Side-chain swaps in an antibody Fv modelled against an Immunity protein 40 domain

The target was the Immunity protein 40 domain-containing protein from Deminuibacter soli.

Target sequence: MQLMNFYAARIPILGGDIYECTNNVMSSNYDNWYCDKLPGEATDEFLNRSIMKSKNYIEAYQNKDPDKIFFVLVPAI

Starting Fv, numbered sequentially along each chain: VH: QVQLQQSGPELVRPGASVKISCKASGYISTGLFINWVKQRPGQGLEWIGWILTYNGQTKYNEKFKGKATLTVDKSSSTAFMQLSSLTSEDSAVYFCATLGFNALLYWGQGTTVTVSS VL: DIVMTQAAFSNPVTLGTSASISCRSSKSSNSSKSSKTLYWYLQRPGQSPQLLIYRLSRRFSGVPDRFSGSGSGTDFALRISRVEAEDVGVYYCGQDLDMSPTFGTGTKLELK

Structure prediction before any mutation:
Amino acid sequence: MQLMNFYAARIPILGGDIYECTNNVMSSNYDNWYCDKLPGEATDEFLNRSIMKSKNYIEAYQNKDPDKIFFVLVPAI
Amino acid sequence: QVQLQQSGPELVRPGASVKISCKASGYISTGLFINWVKQRPGQGLEWIGWILTYNGQTKYNEKFKGKATLTVDKSSSTAFMQLSSLTSEDSAVYFCATLGFNALLYWGQGTTVTVSS
Amino acid sequence: DIVMTQAAFSNPVTLGTSASISCRSSKSSNSSKSSKTLYWYLQRPGQSPQLLIYRLSRRFSGVPDRFSGSGSGTDFALRISRVEAEDVGVYYCGQDLDMSPTFGTGTKLELK
């Protein structure tokens, strides 16, 4: 799971994009999720919240149609 | 810090080929859409294509089919673009950039390719 | 197939005042999701493009709130309030339909 690598490296996730692969043709379905840092949020708080939000989004999304769904995470700088 | 580091400038002769690289340092995702963009001096931006580092899948702008070939070494998260049969029209700065939120999010510093006789 | 058109130069602006840069698409998107793939870049002299606005109106991390994006259909705009010297450069709009990024022709911000 890529999320544990981000946590271990202390890299927050700004969100991600969802793509669909049908007959080996990759396309964007224009779905995204975002996790913006909140005013006054500590770096560790943001990291943990961003990882958890991404995990929850992916798990809920995969249950719908996991065979053709591809997720790409957008790391913070 | 996530960065896209491109290879250095290239001075090449017409008819030759050149291969430039783009490495995503500090980025640990198993899949990235690395896009390539051309900019001639004083001109705008042209999208060349992208490569998915996960499996090497590509998409090209029709204008660049046969000119550009995109490849990847997924173990190092390094994308490559080879430009063939070079002419003066290929003299430009070439950028790589990652796709995110349906935009080109993080950009490399650019690689200048100069084709001269 | 999408052509994104911009004027080559902005209306000249005085530092500290507002600027507006327009962008027109050759095709109208009827999908609210795909119409939100519009973005704006700034390229300062000698630098790589940098993302300012994505998904029509969202500011990217670190971009000052004096930048705002708007528009619908085929007509889009970037507004810059309180223009600063560091805002000088070429502004590109663009849109990504079917994972094929496009770029507008670019507008150079001019100061009086």

All structures and outcomes were computed from models of the interface, and none was measured.

The first step, heavy T30S with heavy L52F, was likely an improvement. Heavy T30 had only grazed target Q2, whereas serine rested against it and formed a backbone hydrogen bond. Heavy L52 had contacted only target F70, while the larger phenylalanine also covered M26 and V72, plausibly a better match for this hydrophobic patch. Heavy W50 reached target M26 as well. This variant became the reference.

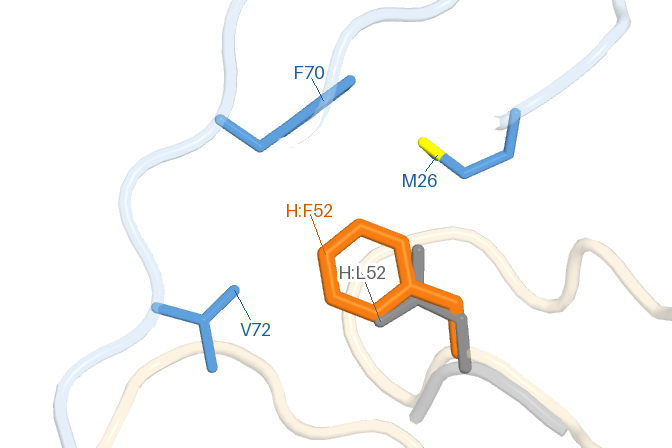
Heavy L52F beside target M26, F70 and V72, with the old side chain gray, the new one orange and target residues blue. Each close-up shows one of several predicted models, with close polar atoms joined by dashes; the text counts only contacts that most of the models share.

Heavy S30R and heavy F101K were scored next, and the predicted verdict was neutral. The arginine kept the bond to target Q2 and added bonds to the backbone of P66 and I69. The lysine bonded to the target L14 backbone but gave up the phenylalanine's packing on L14, G15 and Y34. New polar contacts may have offset the lost packing. The reference was unchanged.

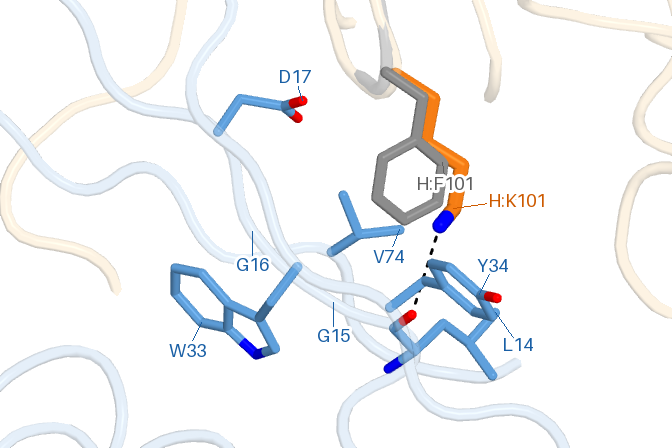
Heavy F101K among target L14, G15, D17, Y34 and V74.

The variant with heavy Y106V and light R55I showed a predicted loss in affinity. Heavy Y106 had lain against target P75 and I77 and bonded to the P75 backbone, while valine hardly reached I77. Light I55 still touched target Y34 but could not reproduce the arginine's hydrogen bonds to N32 and Y34. Neither swap was kept.

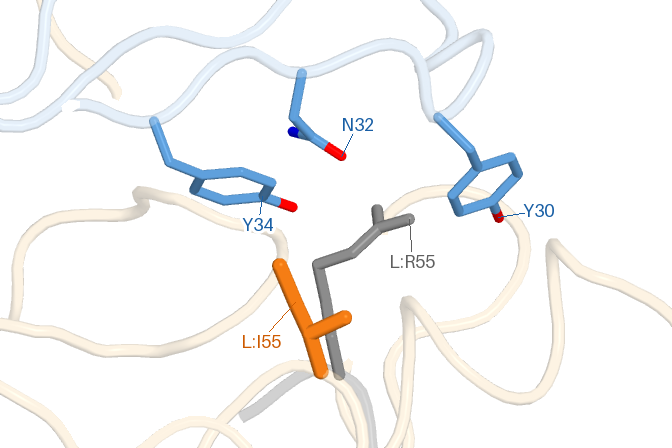
Light R55I near target Y30, N32 and Y34.

All told, the variant with heavy I28P and heavy Q57N was predicted to bind more strongly, and it became the reference. Proline retained the isoleucine's contacts with target N5, F6 and I11 and added a backbone hydrogen bond to N5, perhaps by steadying CDR-H1. The shorter amide at heavy 57 preserved both the bond to the target N24 backbone and the contact with M26.

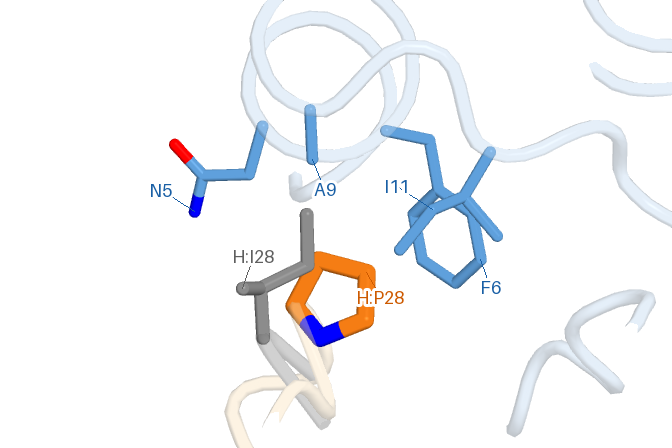
Heavy I28P near target N5, F6, A9 and I11.

Predicted affinity after heavy F52L, N57V and N102R with light Y54F was sharply reduced. Heavy L52 lost nearly all contact with the target M26, F70 and V72 patch, and heavy V57 could not bond to N24. Heavy R102 gained a salt bridge to target D17, and light F54 still met Y34. The weakened CDR-H2 contacts probably outweighed the new ion pair, and the set was discarded.

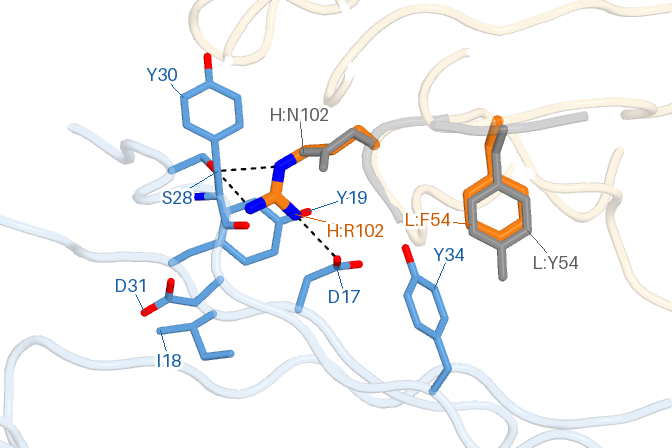
Heavy N102R and light Y54F with target D17, Y19, S28, Y30 and Y34.

Relative to the reference, heavy G100K with heavy F101R seemed to strongly disfavor the modelled complex. Glycine had made little contact, while lysine reached target V74 and the L73 backbone. Arginine kept most of the phenylalanine's contacts and bonded to the target L14 backbone. Elsewhere, heavy L105 left target V74 and heavy S30 lost its bond to Q2. Two added positive charges on a largely nonpolar surface may have been costly. Both swaps were dropped.

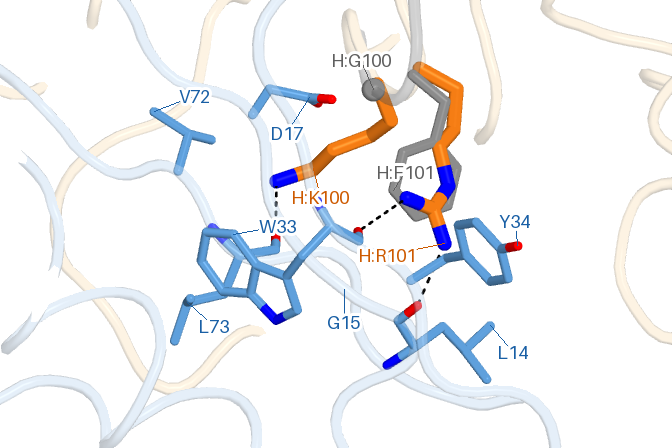
Heavy G100K and F101R with target L14, D17, Y34, V72 and L73.

Heavy S29Q with heavy Y106V was likely a wash, and the reference stood. Glutamine exchanged the serine's hydrogen bond to target Q2 for packing on Q2, F6 and L73 and a bond to the L73 backbone. Valine again forfeited the tyrosine's hold on target P75 and I77. The two effects may have cancelled, or heavy Y106 may have mattered less than its contacts implied.

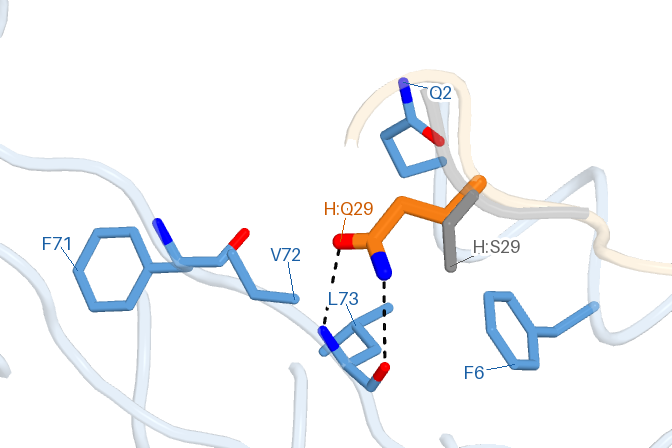
Heavy S29Q near target Q2, F6 and L73.

The next step combined heavy F101Y and Y106L with light F60I and S61A, and the computed verdict was a loss. Heavy Y101 bonded to the target L14 backbone but no longer packed on L14, G15 or Y34. Heavy L106 held target I77 without P75. Both light-chain swaps withdrew from target L14, which light F60 had covered. Reduced coverage of these nonpolar residues was a plausible cause, and nothing was carried forward.

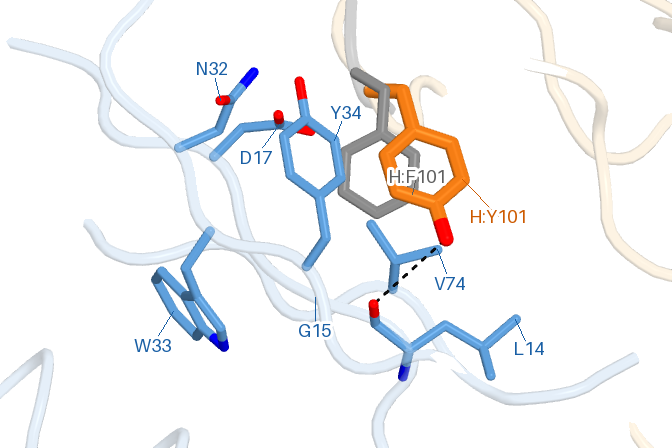
Heavy F101Y among target L14, G15, D17, Y34 and V74.

The variant carrying heavy S29I, W50A, L99W and N102D also gave a predicted drop in affinity and was set aside. Isoleucine lost the serine's bond to target Q2, and alanine was too small to reach M26. Tryptophan replaced packing on target Y19 with a hydrogen bond. Aspartate lost the bond to target S28 and most contact with Y30. The share of each swap could not be separated.

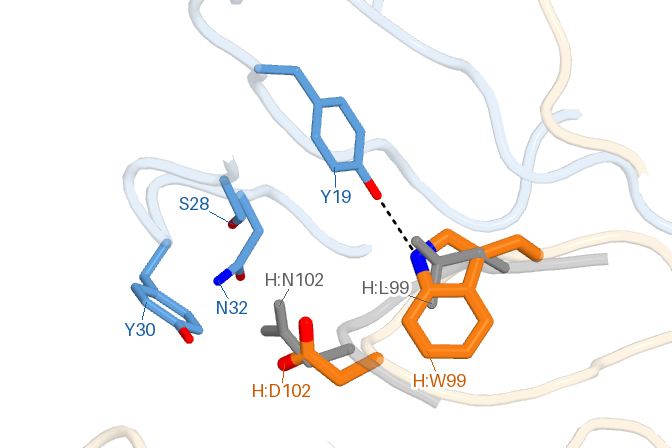
Heavy L99W and N102D near target Y19, S28, Y30 and N32.

Overall, the variant with heavy Y54D, N55H and G100P and light D96P was expected to bind far more weakly. Aspartate abandoned target F70, although the neighboring histidine moved onto it. Heavy P100 touched target V74, and light 96 remained peripheral. Heavy S30 lost its bond to target Q2, and heavy F52 left V72. Both replacements of heavy G100 had now accompanied large losses, suggesting that CDR-H3 needed glycine's small size or flexibility. The reference was retained.

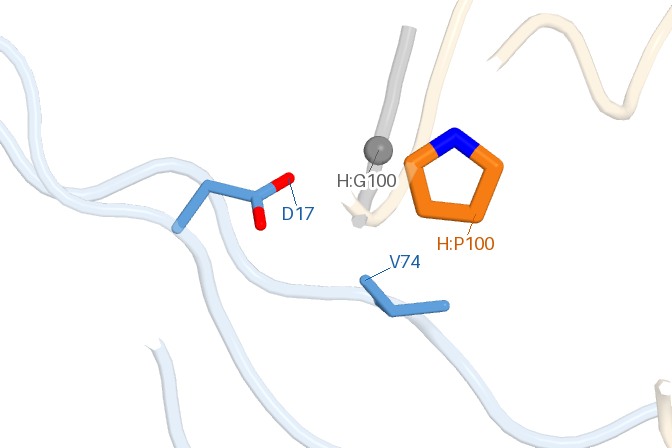
Heavy G100P beside target D17 and V74.

Modelled affinity after heavy P28S and heavy F52M was reduced, and neither was adopted. Serine made no lasting contact where proline had engaged target N5, F6 and I11. Methionine kept target M26 and F70 but missed V72, which heavy F33 picked up. Both swaps reduced nonpolar contact at their own positions, which probably explained the decline.

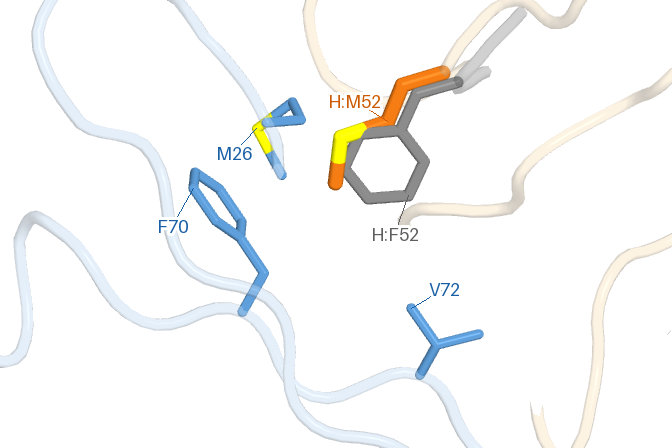
Heavy F52M beside target M26, F70 and V72.

Compared with the reference, heavy F101Y with light Y54W appeared to leave predicted complex formation unaffected. This time the tyrosine kept its packing on target L14, Y34 and V74 while bonding to the L14 backbone. Light W54 met target Y34 much as tyrosine had. Both sites apparently tolerated another aromatic ring, but the reference stayed in place.

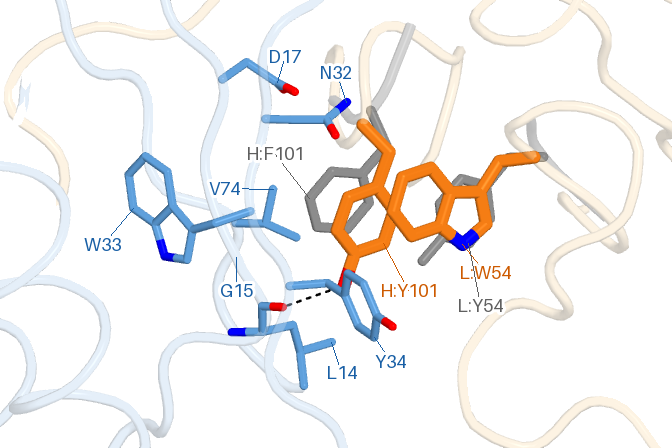
Heavy F101Y and light Y54W with target L14, D17, Y34 and V74.

Heavy S29N, G31N and L105Y with light M99L was likely an improvement. Heavy N29 traded the bond to target Q2 for contact with F6 and a bond to the L73 backbone. Heavy N31 bonded to the target F71 backbone, where glycine had offered no side chain. Heavy Y105 extended the leucine's contact with target V74 to P75 and I77, while light L99 kept Y19, M26 and S27 but lost S28. Light R55 also gained a salt bridge to target D17. Together these gains apparently outweighed the bonds lost from heavy N102 and Y106, and the variant became the reference.

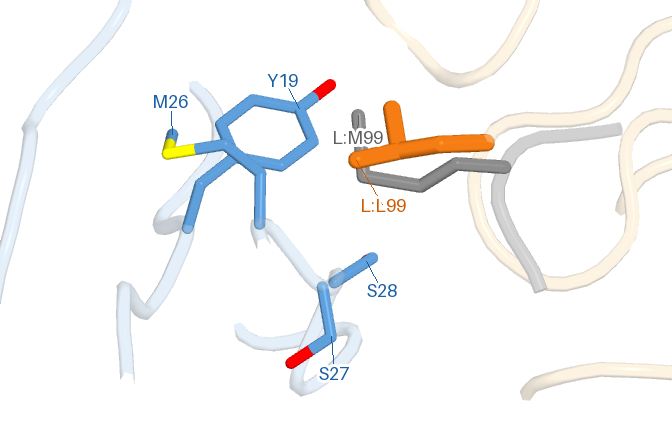
Light M99L near target Y19, M26, S27 and S28.

Heavy N31Q, Y54F, Y105Q and Y106F were scored together, and the predicted verdict was a loss. The longer amide at heavy 31 missed the target F71 backbone, and heavy Q105 only brushed V74, leaving P75 and I77. The two phenylalanines preserved the contacts with target F70 and I77, so the glutamines were the likelier cause. The set was rejected.

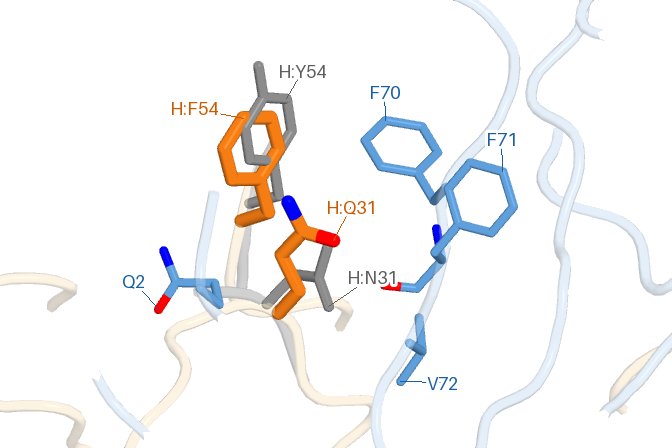
Heavy N31Q and Y54F near target Q2, F70, F71 and V72.

The variant with heavy G26A and N31S and light R55F and R58I showed a computed loss in affinity. Heavy 26 remained marginal, and serine, probably too short, lost the bond to target F71. Replacing the light-chain arginines removed salt bridges to target D17 and D36 and a hydrogen bond to Y34. Nonpolar side chains seemed poorly suited to this acidic region, and the reference was kept.

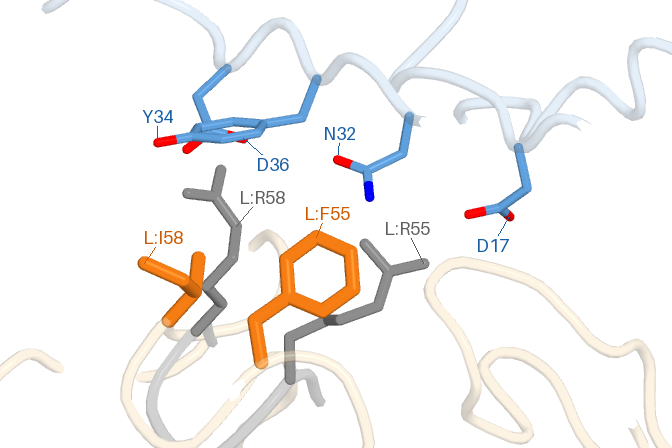
Light R55F and R58I with target D17, N32, Y34 and D36.

The best design carried heavy I28P, S29N, T30S, G31N, L52F, Q57N and L105Y and light M99L. It was predicted to bind far better than the starting Fv, with a confidently modelled interface.

Final sequence: VH: QVQLQQSGPELVRPGASVKISCKASGYPNSNLFINWVKQRPGQGLEWIGWIFTYNGNTKYNEKFKGKATLTVDKSSSTAFMQLSSLTSEDSAVYFCATLGFNALYYWGQGTTVTVSS VL: DIVMTQAAFSNPVTLGTSASISCRSSKSSNSSKSSKTLYWYLQRPGQSPQLLIYRLSRRFSGVPDRFSGSGSGTDFALRISRVEAEDVGVYYCGQDLDLSPTFGTGTKLELK

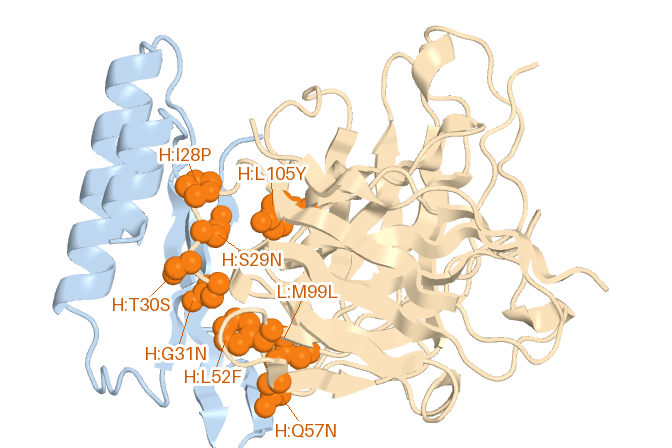
The final complex, with the target pale blue, the binder pale orange and side chains that differ from the start as orange spheres.

Because swaps were always combined, preferences at single positions remained inferences. The predictions favored aromatic rings on the target's nonpolar surfaces: heavy F52 on M26, F70 and V72, supported by heavy F33, W50 and Y54; heavy F101 on L14, Y34 and V74; and heavy Y105 on V74, P75 and I77. They favored proline at heavy 28 against target N5, F6 and I11, serine at heavy 30 beside Q2, and asparagines at heavy 29, 31 and 57 to meet the backbone of L73, F71 and N24. Arginines at light 55 and 58 suited target D17 and D36. The models argued against replacing heavy G100, removing the ring at heavy 52 or 105, changing the side-chain length at heavy 31, and making either light-chain arginine nonpolar.